# Mutating a nanobody against an antibiotic biosynthesis monooxygenase

The starting design is a nanobody (VHH) with this sequence: QVQLVESGGGLVQAGGSLRLSCAASGFISDILRSGWYRQAPGKQRELVAAISYSGSTKYGDSVKGRFTISRGNAKNTVYLQMNSLSVEDTAVYYCARATEYRRGVVTEEFYKYWGQGTQVTVSS

Its target is an antibiotic biosynthesis monooxygenase from Pseudomonadota: MEIRQLLALGTTMLAMASAPAFAQDSREPYVRVAEIEIDPGQLESYKAAVNEQIEAAVRLEPGVLALYAVADKENPARILVFEMYADVEAYRAHLETDHFKKYKFTTQDMVKSLKLRDAVPIRLGAKPR

Co-folded model of the target and the binder:
Amino acid sequence: MEIRQLLALGTTMLAMASAPAFAQDSREPYVRVAEIEIDPGQLESYKAAVNEQIEAAVRLEPGVLALYAVADKENPARILVFEMYADVEAYRAHLETDHFKKYKFTTQDMVKSLKLRDAVPIRLGAKPR
Amino acid sequence: QVQLVESGGGLVQAGGSLRLSCAASGFISDILRSGWYRQAPGKQRELVAAISYSGSTKYGDSVKGRFTISRGNAKNTVYLQMNSLSVEDTAVYYCARATEYRRGVVTEEFYKYWGQGTQVTVSS
Repeated sequence: MEIRQLLALGTTMLAMASAPAFAQDSREPYVRVAEIEIDPGQLESYKAAVNEQIEAAVRLEPGVLALYAVADKENPARILVFEMYADVEAYRAHLETDHFKKYKFTTQDMVKSLKLRDAVPIRLGAKPR
Repeated sequence: QVQLVESGGGLVQAGGSLRLSCAASGFISDILRSGWYRQAPGKQRELVAAISYSGSTKYGDSVKGRFTISRGNAKNTVYLQMNSLSVEDTAVYYCARATEYRRGVVTEEFYKYWGQGTQVTVSS
């Protein structure tokens, strides 16, 4: 009895904006998540390389909207990178930059495993800087 | 959906050469590993060649020194150069692409996309 009253008050009273599905193809962000395992003995060298690459990419490439790299607190050799590009073409341009090529060459023997997943945004929120 | 399409197969005399191509329809994210596999009649599918995102290659023992895997500049295309062909190379050749990579592991489990295959026939 009381559970149903709480649920009815909490969730169903908010007006759901029935947003129409907008199928717009132009300028959809291209979003990826990379899961990376690094040799533990190479972790500090990897962090230096990925830090350099991300700094250059954000500064030099208007089409790189976000690159967030984090290490798992309990296993720092496990890295997750959230990547957001203005579109697919911006991602392709990123792969051809000197800073990305340097990163790739520098780190290729540090990587134990890599898994790439394309993602569809639900909501992308960040505070302005 | 991404579809892989092989081309360049056909009939060739022993000692000859063929170049297979594998193109992906639509958008391709970065390729972590590309592979060529083959299956001869009555045999299990076997690895021919694989190339990782870093450019490291692996070859099946029977093709090493004769076959070369490479990538096109646009990364949408992967090639297999096959030289000094013999009748034992007759098979259906499949290309495959992986979105998962583990160093030192070349397993069919990591390949998310597979082509329909192209026939290579080597006559004596």

All structures and binding effects here come from computed models of the complex, and none is measured. Residues are numbered sequentially along each chain.

The binder's CDR3 lies along a target strand, where its T99, Y101 and R103 form backbone hydrogen bonds with target L116, L114 and K112, respectively. R103 also makes a salt bridge with target D39. In CDR1, F27 rests against target Y30, V88 and Y91, while L32 covers target L114 and L116. In CDR2, Y53 meets target L114 and S54 meets target Q108.

## 1. Y53→P + Y101→N

This pair is expected to reduce affinity sharply. The variant cannot be placed reliably on the target, so its contacts are unknown. Both tyrosines lie against target L114 in the baseline. Losing their rings may matter, as may proline's constraint on CDR2.

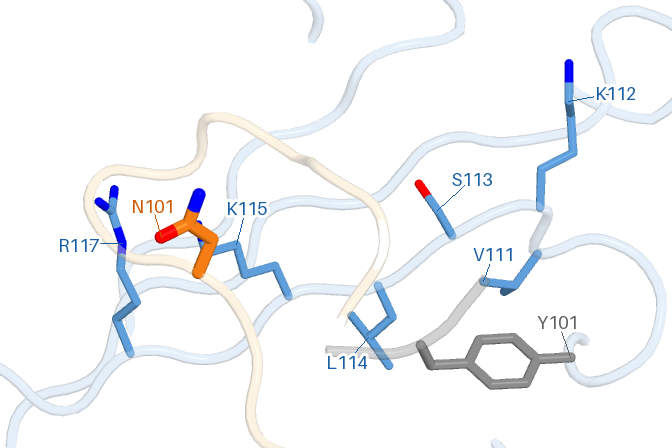
Y101→N overlaid on the earlier pose near target S113 and L114, with the old side chain gray, the new one orange and target residues blue. Dashes in these pictures mark polar contacts in a single prediction; the text counts only contacts that most of the models share.

## 2. R103→N

Expected affinity falls with this CDR3 mutation. Asparagine keeps the backbone bond to target K112 but loses the salt bridge with target D39 and a hydrogen bond to the backbone of target D109. Binder R102 gains a salt bridge with target E37, which apparently cannot make up for the long, positive side chain lost next door.

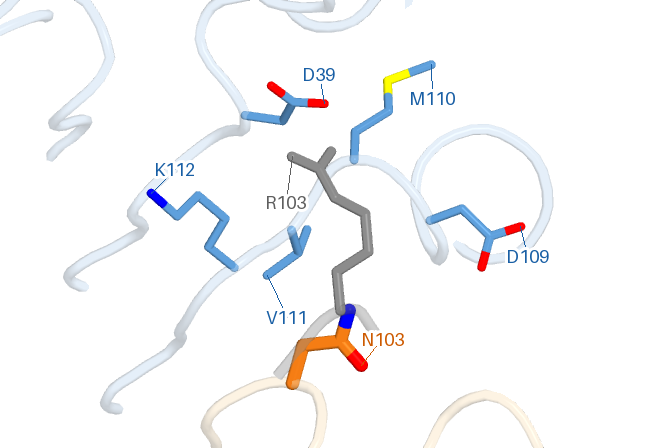
R103→N beside target D39, D109 and K112.

## 3. L32→N + Y101→F

Together, these are expected to reduce affinity. F101 preserves the tyrosine's contacts, whereas N32 leaves target L114 and L116 and only grazes target K104. A polar amide probably suits those leucines poorly, though the mutation is not isolated and binder R103 also loses its salt bridge.

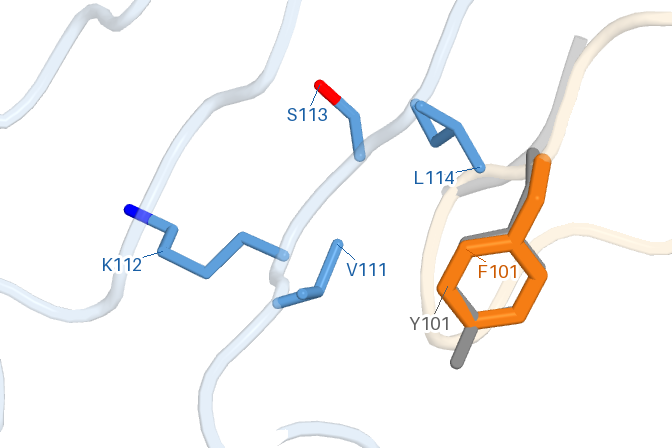
Y101→F beside target S113 and L114.

## 4. Y53→S + R103→D

Reduced affinity is again the prediction. The small serine loses the contact with target L114, and D103 holds only target K112. An acidic side chain cannot pair with target D39 and may repel it.

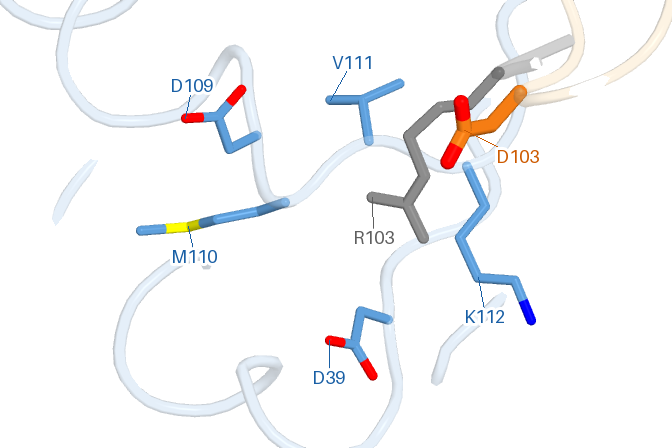
R103→D near target D39 and K112.

## 5. Y101→V + R103→G

A large drop in affinity is expected. No dependable binding arrangement emerges, so there are no new contacts to read. Shrinking both CDR3 side chains plausibly removes too much support along the target strand, and glycine may loosen the loop.

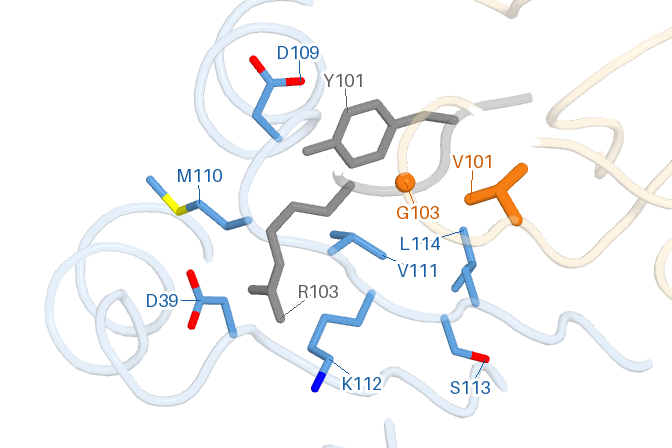
Y101→V + R103→G with target D39, K112, S113 and L114.

## 6. Y53→F + T99→L

This combination is expected to enhance affinity and replaces the starting design as the baseline. Without its hydroxyl, ring 53 moves from target L114 to Q108 and V111. L99 keeps the backbone bond to target L116 and now also presses against that residue.

Both mutations may improve the nonpolar fit, but neither can be credited alone. Elsewhere, binder G26 gains a backbone hydrogen bond to target R92, binder R103 bonds to the backbone of target V111, and binder K75 no longer sits near the like-charged target K104.

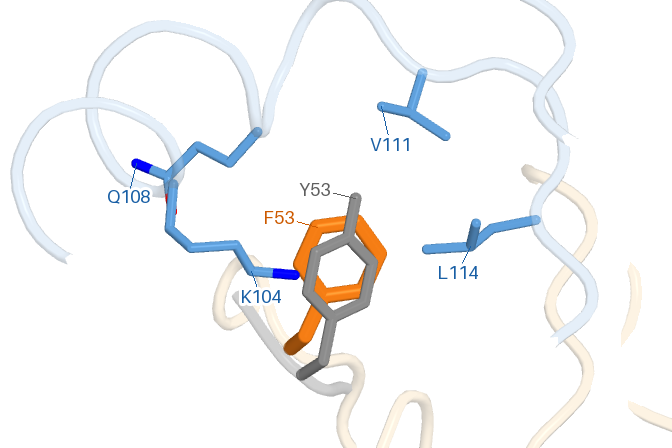
Y53→F among target K104, Q108, V111 and L114.

## 7. D30→N + R103→I

Against the new baseline, the pair is expected to reduce affinity. In CDR1, residue 30 trades contact with target L116 for a backbone hydrogen bond to target Y91. I103 stays on target K112 but gives up the polar links to target D39, D109 and V111, a likely cost given step 2.

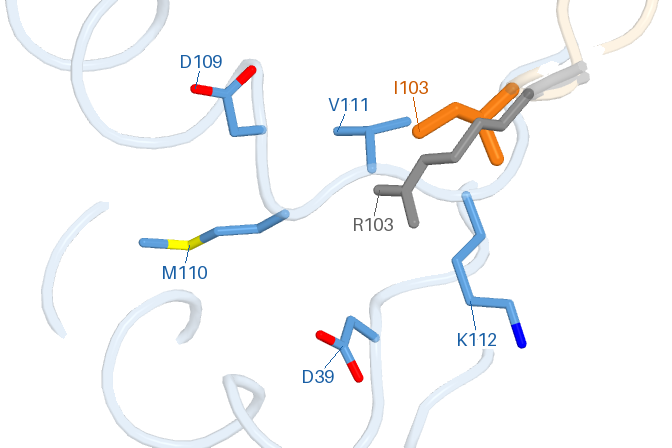
R103→I near target D39, D109 and V111.

## 8. F53→L + Y101→S

Predicted affinity drops steeply. L53 no longer holds target Q108 and V111. S101 retains the backbone bond to target L114 but loses the ring's contact with target V111 and S113. Backbone pairing alone seems insufficient, with aromatic bulk needed at one or both positions.

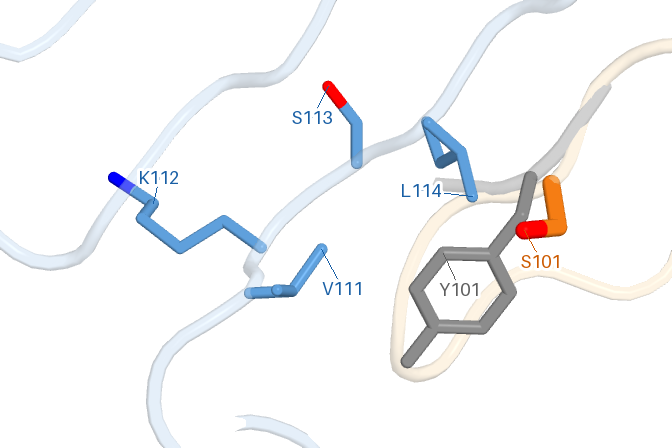
Y101→S beside target V111, S113 and L114.

## 9. L99→S + R103→I

These CDR3 mutations are expected to lower affinity. Both backbone bonds to the strand survive, but serine gives up leucine's close fit against target L116, and isoleucine again lacks arginine's polar contacts. Their separate costs are unresolved.

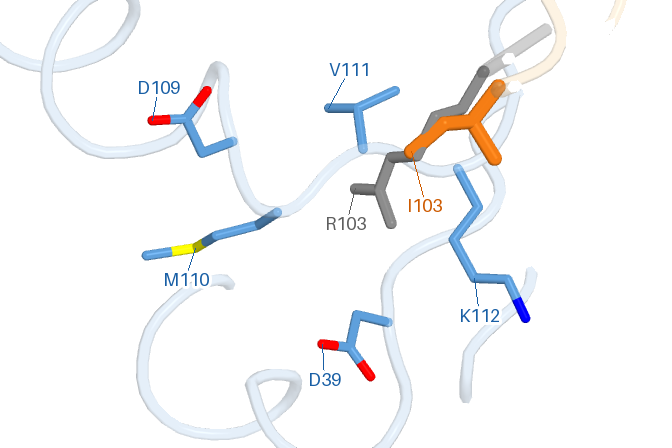
R103→I with target D39, V111 and K112.

## 10. L99→K + R103→N

The models predict a large reduction in affinity. K99 keeps its contacts with target L116 and gains a salt bridge with target D118, but it also approaches the positive target R32. That repulsion may compound the loss of the bridge to target D39 at binder position 103.

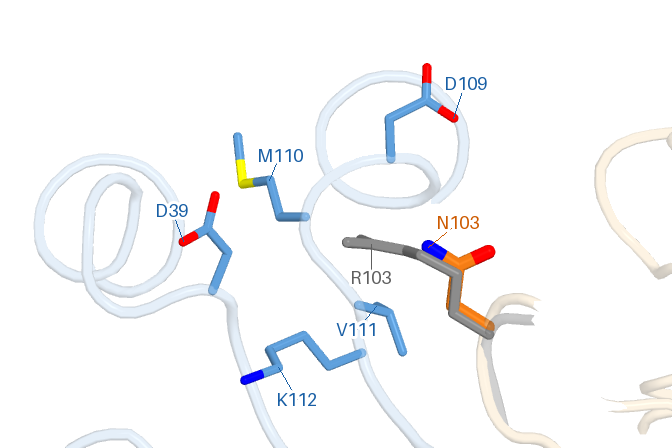
R103→N with target D39, D109 and V111.

## 11. R33→L

Expected affinity is essentially unchanged, and the mutation is not kept. Neither side chain at this CDR1 position engages the target steadily, which fits the neutral result. The contacts of binder G26 with target R92 and binder Y101 with target S113 lapse without evident cost.

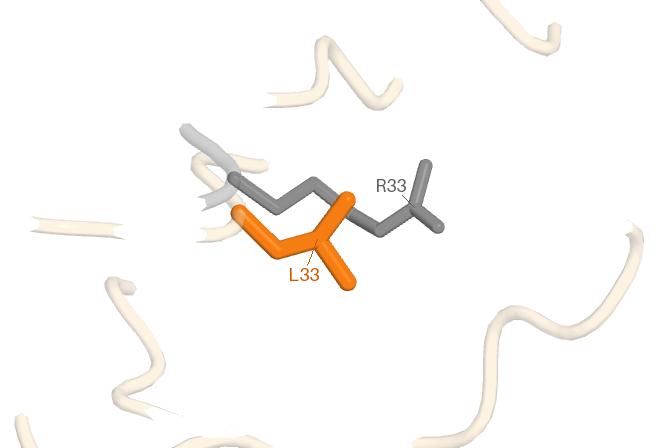
R33→L, with no target residue close enough to draw.

## 12. L32→D

This mutation is expected to reduce affinity greatly. Aspartate abandons target L114 and L116, probably because a charged group is costly to bury against leucines. Binder F53 and S54 also lose target Q108. New polar contacts, from binder R102 to target E37 and binder Y113 to target D118, do not compensate. The result supports the suspicion about L32 in step 3.

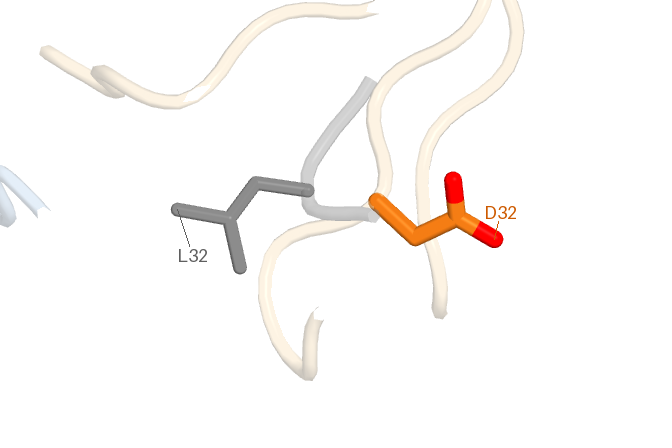
L32→D, with the old binder laid onto the new pose and no target residue close enough to draw.

## 13. S29→G

Enhanced affinity is expected, and this variant becomes the baseline. In CDR1, S29 rests against target Y91, whereas glycine only brushes target Y91 and L95. These contacts do not explain the gain. Glycine's small size or backbone freedom may help the loop settle against the target helix.

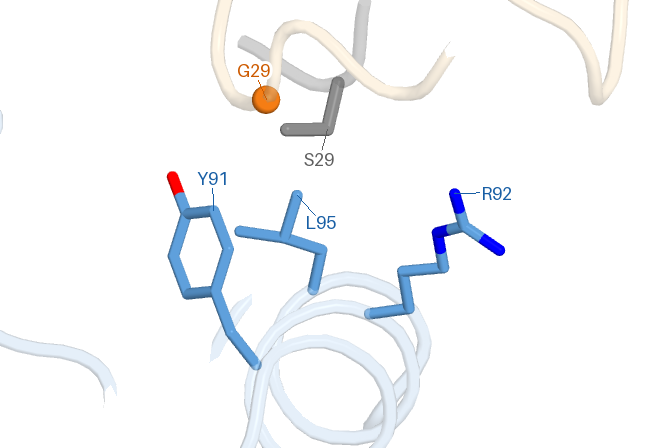
S29→G beside target Y91, R92 and L95.

## 14. T57→A + E108→A

The two alanines are expected to reduce affinity severely. Neither binder position, 57 in CDR2 or 108 in CDR3, has a lasting target contact before or after. The interface offers no explanation, though an effect on loop shape is possible.

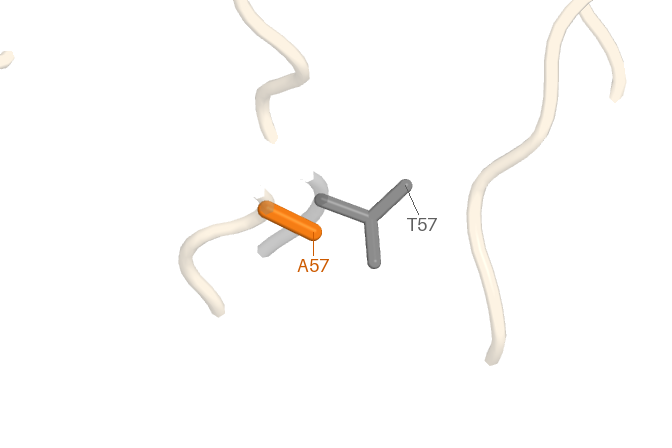
T57→A, with no target residue near enough to show.

## 15. S52→D + S54→R

This CDR2 pair leaves predicted affinity about the same, so the baseline stands. Position 52 remains off the interface. R54 keeps the contact with target Q108 and adds a salt bridge with target D109, whose benefit may be offset by the cost of stripping water from the charges.

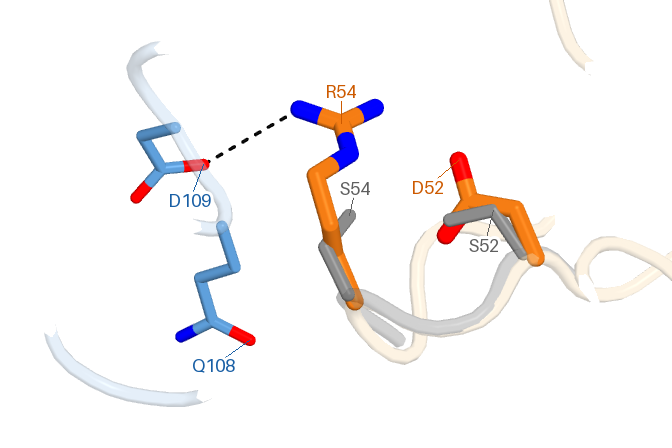
S52→D + S54→R with target Q108 and D109.

## The final design and what the target favors

The best design carries S29→G + Y53→F + T99→L. Its interface is modelled with confidence, and its expected affinity is far above that of the start.

Final sequence: QVQLVESGGGLVQAGGSLRLSCAASGFIGDILRSGWYRQAPGKQRELVAAISFSGSTKYGDSVKGRFTISRGNAKNTVYLQMNSLSVEDTAVYYCARALEYRRGVVTEEFYKYWGQGTQVTVSS

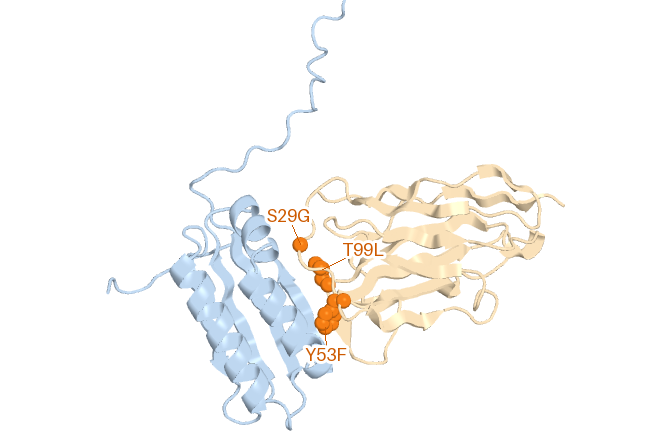
The whole final complex, with the target pale blue, the binder pale orange and side chains that differ from the start as orange spheres.

The predictions favor a CDR3 that pairs its backbone with target K112, L114 and L116 and reinforces that pairing with side chains. Binder position 103 does best with arginine, which reaches target D39 and nearby backbone groups. Position 101 appears to want an aromatic ring, and leucine suits 99, although its side-chain contact with target L116 does not persist in the final model. Both of these readings rest on paired mutations.

Around the strand, the models favor binder L32 over target L114 and L116, and, again from paired mutations, binder F53 against target Q108 and V111. Glycine is preferred to serine at binder position 29, near the unmutated F27, which ends up against target V88, Y91, R92 and L95.

The predictions argue against polar or acidic residues at binder position 32, replacing R103, shrinking the rings at 53 and 101 together, and changing both T57 and E108 to alanine. An extra salt bridge brings no reliable gain in predicted affinity.